The target is a probable thymidylate kinase from Archaea.

Target sequence: MRAGFVTFEGIDGAGKTTVSRLVLQILRSRGIPAVLTAEPTPGWTGDAVRRSYADDVGPVAESFLFLADRATHLPEIRAHLEAGRVVLCDRYADSTYAYQGVRLAGVVRDPMGFLERVSAPWLLPPDLTVLVRIDPEEGLRRIQDRAGKVRFEDLAFLRRVSKNYAVLARRKGFVVLDGRDPPPEVAARAVAAIEKALTRSTRRGPRARGGTGRGTRARRP

Starting binder sequence: SKEALYADLFSILKNAVRENVKNPRKRQALLDELQRAFSEPTIAGKYRFFMDNFDAWLDRFEAAAAE

This is the structural model for those sequences.
């Protein structure tokens, strides 16, 4: 298995964190050098993101804090990849597109497109994105304790985030897994997808650049 | 089969503890918890460990492995 950058995505309550931690243990058990990281990072830029949840700094400032934290994370990710490691990342750019895409609605035109354009010049694209999908009602129930506590505003927000993930998941390099399945089963499918993405001999041809076309696929074994 | 998957996963986790946790008391406590979860007679019982206990167990494992 070659080095590669794999991200884990999903709405709150989908189980992606548990799945990514299981995937790490499975890969290591097979002698595959792997590390698990996450965003927001544990450093001061990640602390600023976490503080922005409480301080309500507004969706524009919030979005740029996520981007700044991501930018500080890239040297660490690149160093692991250069060392021949599989890098597993619990949330990455698609989380910002999905969540802040909702938060920026009515604030900027084309919120996901805006965030993607600002990110494109410096972003490290993942080799594979694992989207763990759950219905927003179920996801919210998993993270909130009980019985009549699901707020309509929280559900409406997560439905919009889930819709953004559905749009993002149409892109190449996504695999969508059912978060209703037990975490060991989801993790086994994620490992299979990672092996498929990273053990095939792939040579990417030049990507077509044009108004209608998508880039050409990597060669398959 | 699902039974083989869960048996493999518990074996993977036990080996990770043995290889990475040097403190004997913490190592045994982590192994004992895995053994209790694996002894559950049904897939649903084993599943409950991964739903209810696994993240906390992992936190303790990772802390102990870093010592």
């Amino acid at each position: 298995m070659r080095a590669g950058f794999v991200t884990f995505e999903g709405i709150d309550g989908a189980g992606k964190t548990t799945v990514s931690r299981l995937v790490l243990q499975i890969l290591r058990s097979r002698g595959i050098p792997a590390v698990l990281t996450a965003e927001p990072t544990p450093g001061w830029t990640g602390d600023a993101v976490r503080r922005s949840y409480a301080d309500d700094v507004g969706p524009v400032a919030e979005s740029f804090l996520f981007l700044a934290d991501r930018a500080t994370h890239l040297p660490e990710i690149r160093a692991h990849l250069e060392a021949g490691r599989v890098v597993l990342c619990d949330r990455y750019a698609d989380s910002t597109y999905a969540y802040q895409g909702v938060r920026l609605a009515g604030v900027v035109r084309d919120p996901m497109g805006f965030l993607e354009r600002v990110s494109a010049p410096w972003l490290l694209p993942p080799d594979l994105t694992v989207l763990v999908r759950i219905d927003p009602e179920e996801g919210l129930r998993r993270i909130q304790d009980r019985a009549g506590k699901v707020r309509f505003e929280d559900l409406a927000f997560l439905r919009r985030v889930s819709k953004n993930y559905a749009v993002l998941a149409r892109r190449k390099g996504f695999v969508v897994l059912d978060g209703r399945d037990p975490p060991p089963e989801v993790a086994a499918r994620a490992v299979a997808a990672i092996e498929k993405a990273l053990t095939r001999s792939t040579r990417r041809g030049p990507r077509a650049r044009g108004g209608t076309g998508r880039g050409t696929r990597a060669r398959r074994p | 089969s699902k039974e083989a998957l869960y048996a493999d996963l518990f074996s993977i986790l036990k080996n990770a503890v043995r290889e990475n946790v040097k403190n004997p008391r913490k190592r045994q406590a982590l192994l004992d918890e895995l053994q209790r979860a694996f002894s559950e007679p049904t897939i649903a019982g084993k599943y409950r460990f991964f739903m209810d206990n696994f993240d906390a167990w992992l936190d303790r494992f990772e802390a102990a492995a870093a010592e």

Every structure and effect on binding below is a computed prediction, presumably a reasonable guess, and none has been measured.

## Trial 1: D55K

If D55K is made, the binder is predicted to bind about equally well. Binder D55, on helix 3, hydrogen bonds to target T18 and forms a salt bridge with target R21. Lysine gives up both and puts a positive charge near target R21 and R146. That looks costly, so the contacts don't explain the tie. The starting design remains the template, the best design so far, on which each new variant is built.

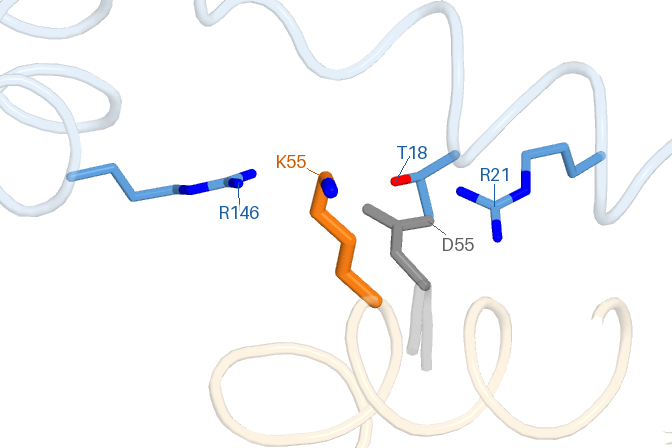
D55K, with the old side chain in gray, the new one in orange and target T18, R21 and R146 in blue. Each close-up shows one of several predicted models, with close polar atoms joined by dashes; only those that persist from model to model count as bonds in the text.

## Trial 2: L5D, I12H, F50I, F61Y

I'd call this set a heavy loser for predicted binding. In the template, binder L5 rests on target P184, E185 and A188, binder I12 on target Q25 and S29, and binder F50 on target L22 and P184. Binder F61 only grazes target Q25. The variant has no reliable modelled placement. A charge at position 5 and a smaller side chain at 50 may both undermine the packing around target P184.

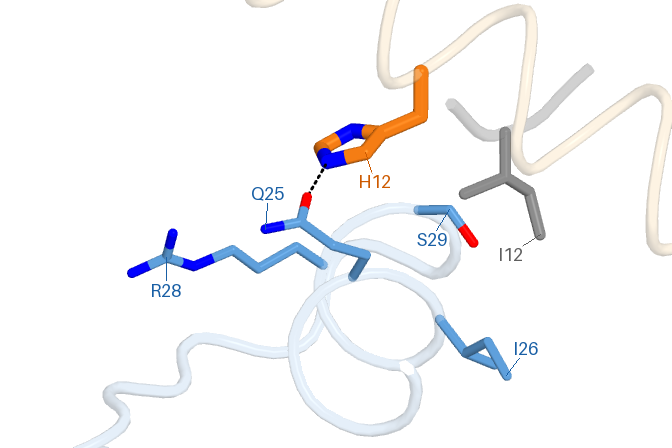
I12H beside target Q25, I26, R28 and S29.

## Trial 3: Y6F, F50S, D59E, F61T

Owing to these changes, the complex is expected to weaken greatly. Its arrangement becomes uncertain, so I can only reason from the old contacts. Y6F keeps the ring that meets target P184, D59E keeps the charge that pairs with target R21, and F61T alters a marginal contact. My main suspect is F50S, which removes a large nonpolar group from target L22 and P184, though it isn't tested alone.

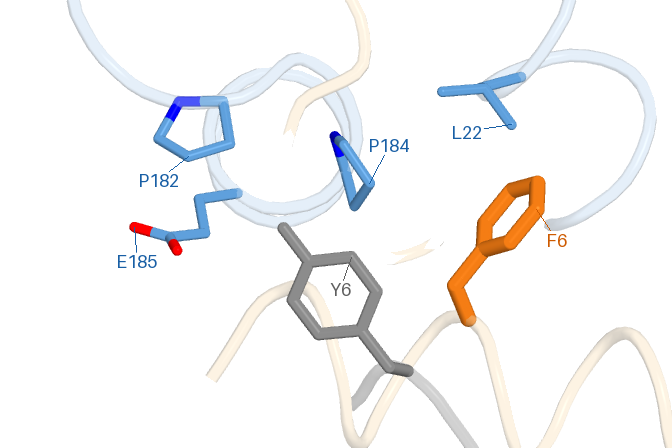
Y6F near target L22, P182, P184 and E185, with the variant laid onto the template's pose.

## Trial 4: F38S

With F38S, the binder is predicted to bind better. Position 38 lies on helix 2, and neither side chain makes lasting contact with the target. Elsewhere, binder F54 gains packing against target R21 while binder L9 loses it against target L22. The effect may be indirect, but the contacts don't settle why. F38S goes into the template.

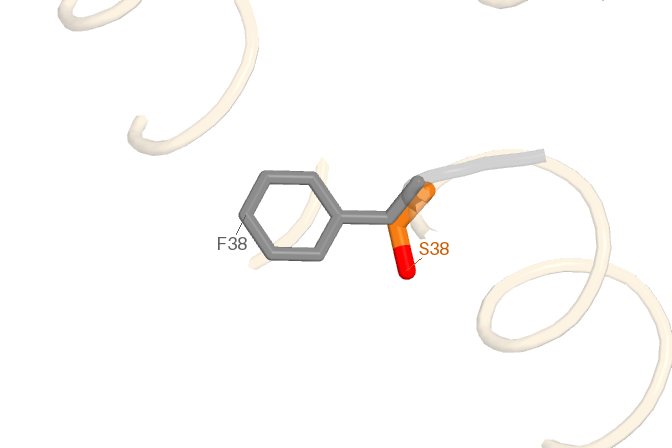
F38S, with no target residue close enough to draw.

## Trial 5: K2R, L5Y, A16T

I'd call these helix 1 changes neutral for predicted binding. Binder R2 keeps the salt bridge to target E185, and binder Y5 lies against target P184 and A188 while hydrogen bonding to the P184 backbone. Position 16 still only brushes target Q25. Binder Y6 and L9 gain contacts, but binder I12 and Y47 lose some, so the effects may cancel. The template stays as it is.

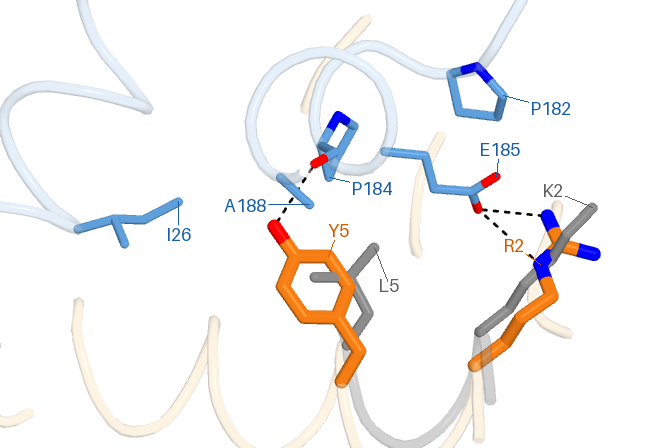
L5Y and K2R near target P184, E185 and A188.

## Trial 6: L13F, L58V, D59G

Owing to this trio, the modelled complex weakens sharply. Binder position 13 trades its contact with target Q25 for one with target L22. On helix 3, L58V loses the packing against target R21 and D59G loses the salt bridge to it, and a backbone hydrogen bond between binder D55 and that arginine also goes. Stripping away R21's partners is a plausible cause, and glycine may loosen the helix too.

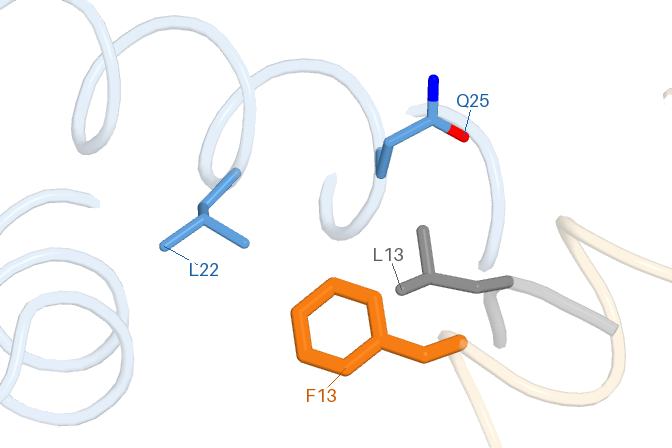
L13F beside target L22 and Q25.

## Trial 7: L13H

If L13H is made, the binder is expected to bind about as well as before. Histidine sits against target Q25 just as leucine does, which suggests this polar neighbor doesn't demand a purely hydrophobic partner. Binder I12 picks up target I26, while binder F54 loses target T18 and R21. The change is not carried forward.

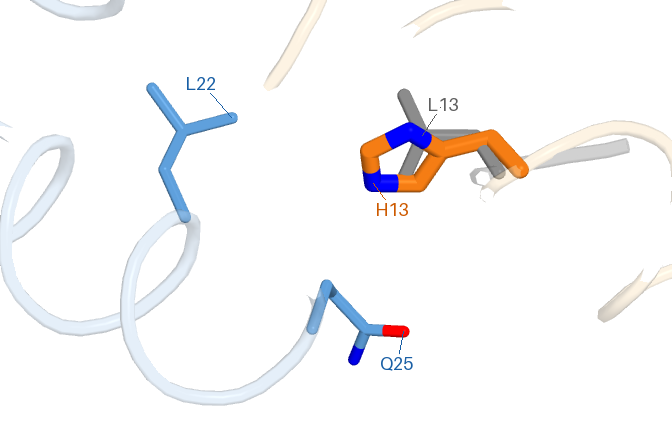
L13H beside target L22 and Q25.

## Trial 8: I12N, L13H, D59L, E62Q

I'd call this combination a big loser in the prediction. No dependable bound arrangement emerges. D59L and E62Q remove two salt bridges to target R21, and I12N puts a polar group where isoleucine lies against target Q25 and S29. Since L13H is neutral alone, the damage probably comes from the other changes or from the combination.

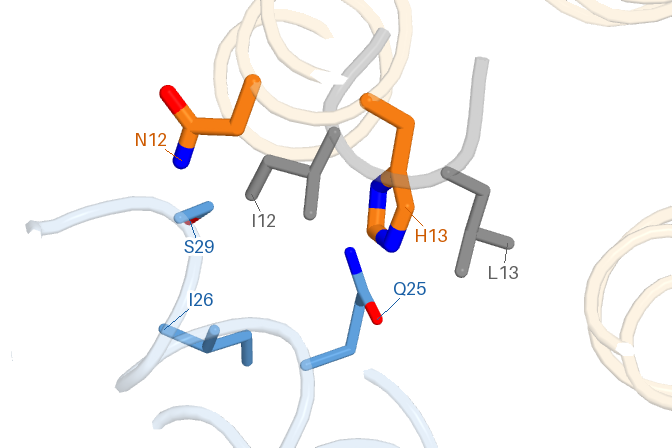
I12N and L13H near target Q25, I26 and S29.

## Trial 9: L5G, Y6H, F54R, L58I

With these changes, the computed complex weakens severely, and where the binder sits is unclear. In the template, binder L5 and Y6 cover target P184, binder F54 spans target T18, R21 and L22, and binder L58 leans on target R21. Glycine leaves no side chain to pack, and arginine at 54 would bring like charges together, so both patches may suffer at once.

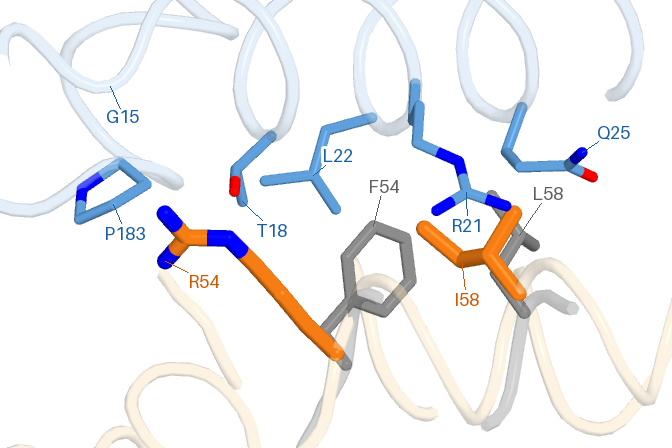
F54R and L58I near target T18, R21, L22 and Q25, with the variant laid onto the template's pose.

## Trial 10: L5F, Y47K, F50Y, D59T

If these changes are made, the binder is predicted to bind worse. There are gains: binder F5 reaches target A188, and binder K47 pairs with target E185. But position 47 loses target P183, binder Y50 loses target L22, and binder T59 offers target R21 a hydrogen bond in place of a salt bridge. Binder F54 and D55 also lose contacts with that arginine. Apparently the additions don't cover the losses.

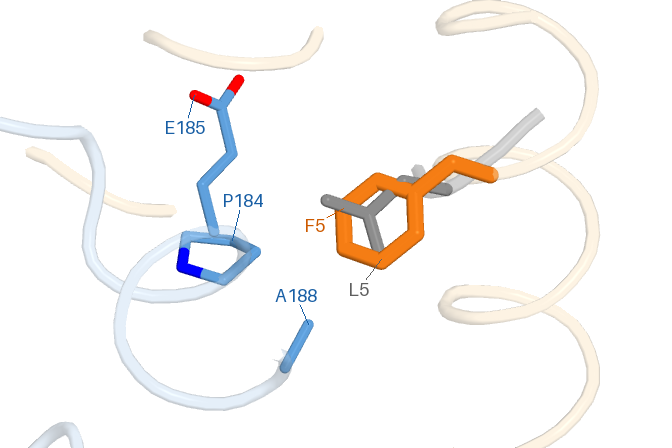
L5F beside target P184, E185 and A188.

## Trial 11: I12K, F54Y, F61L

I'd call this set a major loser for expected binding. The variant can't be placed with confidence. I12K introduces a charge next to target Q25 and S29, F54Y adds a hydroxyl to the ring lying on target T18, R21 and L22, and F61L alters a glancing contact with target Q25. Burying polar groups without partners could be the problem, but no single change can be blamed.

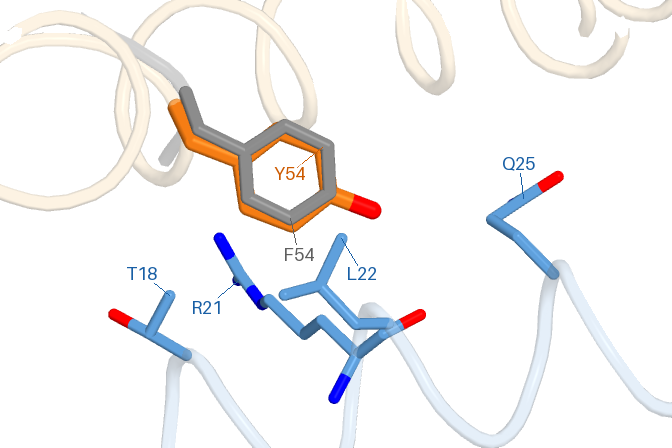
F54Y among target T18, R21, L22 and Q25.

## Trial 12: I12V, F54P, D55S

Owing to these changes, the complex is predicted to strengthen. Binder V12 keeps the contacts with target Q25 and S29, while binder P54 and S55 largely let go of the target's T18 and R21 region. Elsewhere, binder Y6 gains packing and a hydrogen bond with target E185, and binder F61 settles onto target Q25.

Those gains may compensate, but proline usually strains a helix, and the contacts don't fully explain the result. All three changes join F38S in the template.

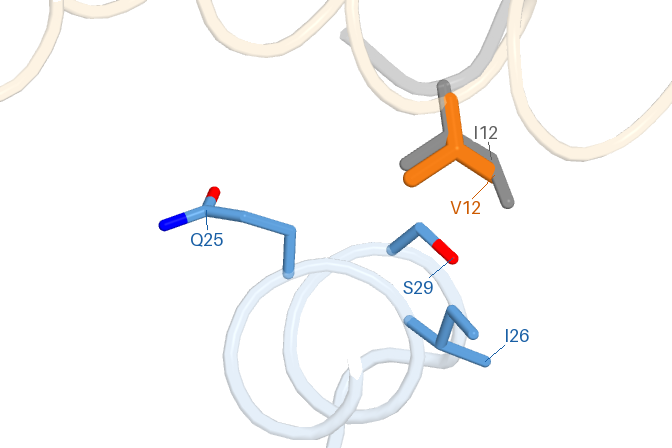
I12V beside target Q25, I26 and S29.

## Trial 13: V12M, Y47R, L58F, A66E

Make these changes and the binder is expected to bind worse. Binder M12 adds target I26, binder R47 adds a salt bridge to target E185, and position 66 stays out of the interface. Binder F58 still lies on target R21 and L22 but lacks the backbone hydrogen bond with R21. Binder L5, Y6 and F61 all lose packing, so perhaps the bulkier residues shift the fit.

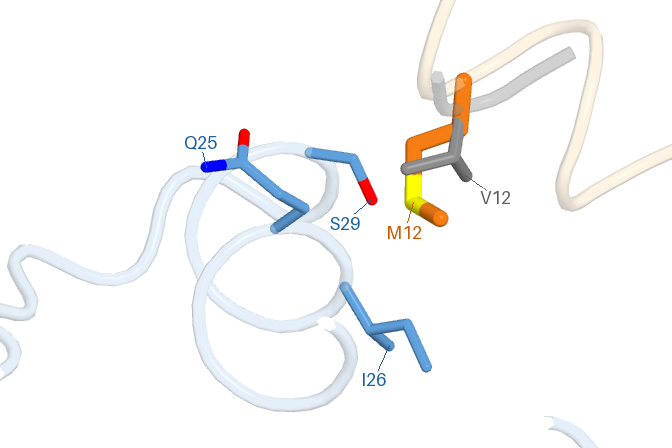
V12M beside target Q25, I26 and S29.

## Trial 14: L9E, L13F, S55A, L58V

I'd call this group a loser for predicted binding, by a wide margin. There is no trustworthy pose to inspect. Binder L9 nestles against target L22, I26 and P184, a nonpolar setting that should suit glutamate poorly. S55A alters only a faint contact, while L13F and L58V also feature in trial 6's large drop and may share the blame.

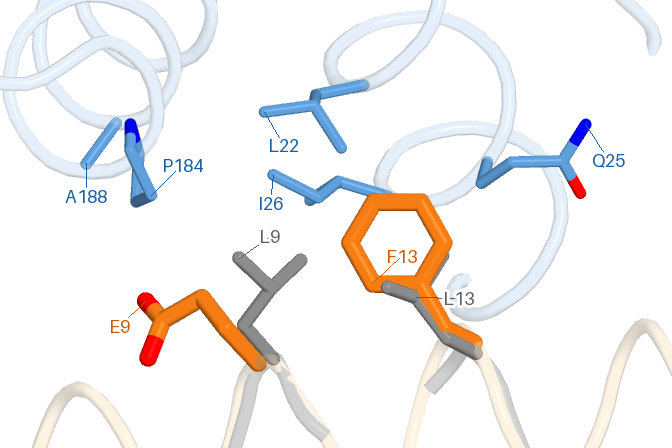
L9E and L13F near target L22, Q25, I26 and P184, with the variant laid onto the template's pose.

## Trial 15: L58Y

Owing to L58Y, the modelled complex weakens greatly. Tyrosine keeps leucine's packing against target R21 and L22 but loses the backbone hydrogen bond with R21. Binder Y6 also parts from target E185, and binder F61 from target Q25. I infer that, in this template, fitting the larger ring disturbs contacts across the interface.

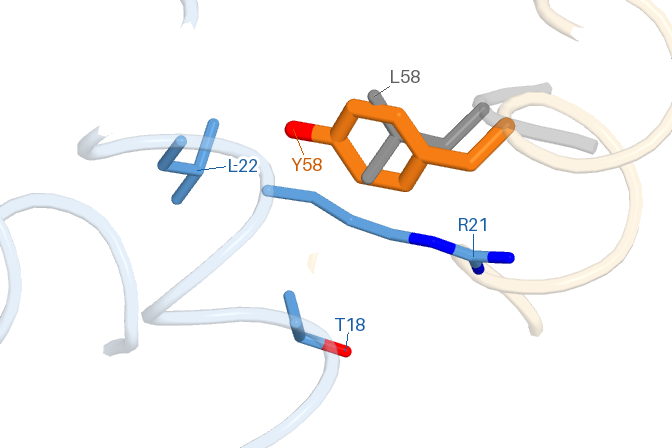
L58Y beside target T18, R21 and L22.

## Trial 16: S55D

If S55D is made, the binder is predicted to bind worse. Aspartate restores the hydrogen bond to target T18 and the salt bridge to target R21, and binder P54 now meets T18 too. The only loss is the packing of binder Y6 against target E185, so the contacts explain little. As in trial 1, an attractive charge pair at position 55 is no guarantee of a benefit.

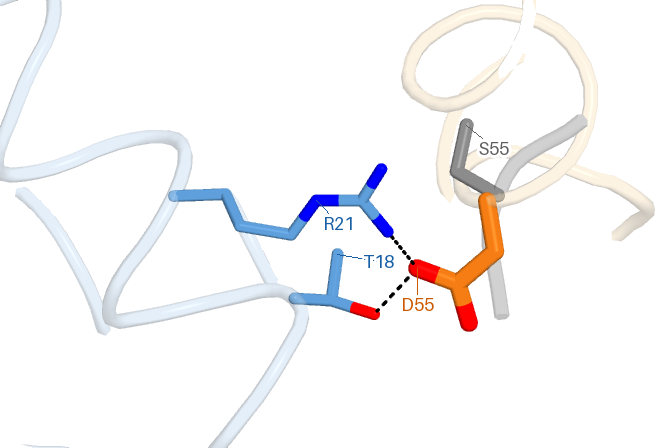
S55D beside target T18 and R21.

## Trial 17: K2V, D59E, E62D

I'd call this trio a serious loser for computed binding. K2V removes a salt bridge to target E185, and binder E59 hardly meets target R21 despite keeping its charge, although binder D62 holds its own salt bridge there. Helix 3 gains contacts with target G15 and T18, while binder L5 and Y6 lose contacts with target P184 and E185, respectively. The binder may be shifting at the expense of helix 1.

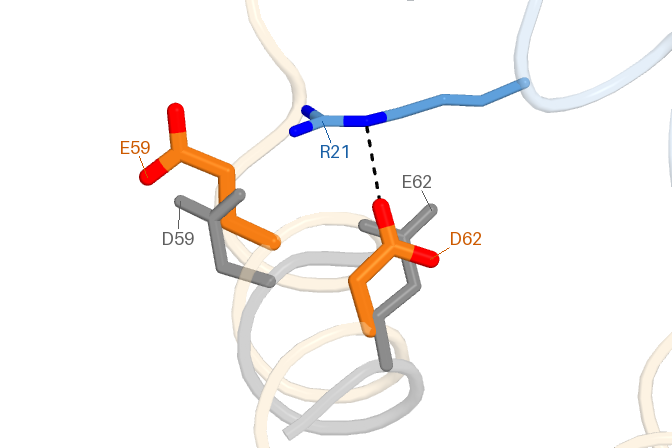
E62D and D59E beside target R21.

## Trial 18: L9V, P54F, S55D, L58Y

With these changes together, the complex is predicted to strengthen. Binder F54 again covers target T18, R21 and L22, and binder D55 regains its polar bonds to T18 and R21. Binder Y58 lies against target R21 and Q25 and hydrogen bonds to Q25. The smaller binder V9 nearly loses touch with the target, and binder Y6 and F61 give up contacts, but binder Y47 gains target P183 and binder M51 gains target R142.

S55D and L58Y each hurt alone, so context matters. Perhaps replacing the proline, trimming position 9, or both lets them sit differently. All four changes are kept.

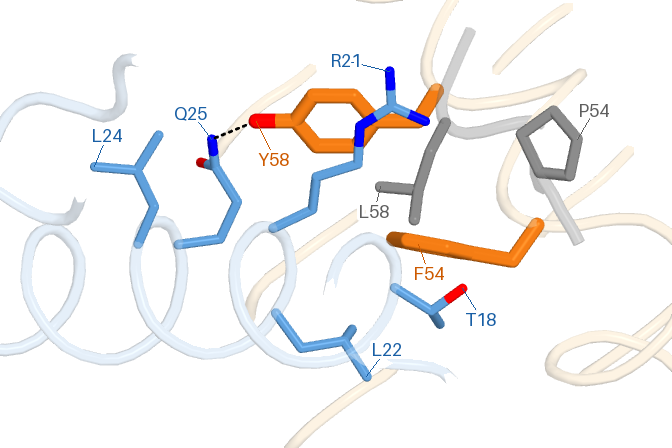
L58Y and P54F near target T18, R21, L22, L24 and Q25.

## The resulting design and what the target wants

The best design overall is that of trial 18, predicted to bind far better than the start, with a confidently modelled interface. Its net changes are L9V, I12V, F38S and L58Y.

Final sequence: SKEALYADVFSVLKNAVRENVKNPRKRQALLDELQRASSEPTIAGKYRFFMDNFDAWYDRFEAAAAE

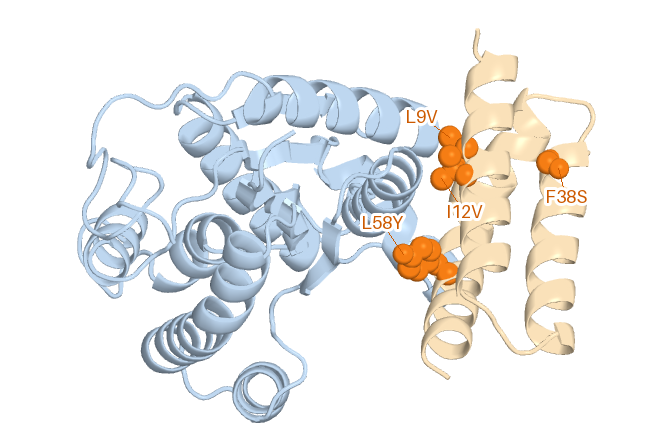
The whole final complex, with the target in pale blue, the binder in pale orange and side chains that differ from the start as orange spheres.

The predictions favor nonpolar cover over target L22 and P182 to P184, supplied by binder L5, Y6, L13, Y47, F50, M51 and F54. Modest aliphatic side chains suffice at binder positions 9 and 12. Around this core, they favor a positive residue at binder position 2 for target E185, and aspartate at 59 for target R21. Away from the interface, serine is preferred to phenylalanine at 38.

Binder F54, D55 and Y58 engage target T18, R21 and Q25 through ring packing and polar bonds, but treat them as a package with binder V9. With proline at 54 and leucine at 9, either D55 or Y58 alone lowers predicted binding.

The predictions argue against putting charges at binder positions 5, 9, 12 or 54, shrinking binder F50, swapping binder Y47 for a basic residue, or removing several partners of target R21 at once. Those warnings all come from grouped changes, so each is an inference about the individual position.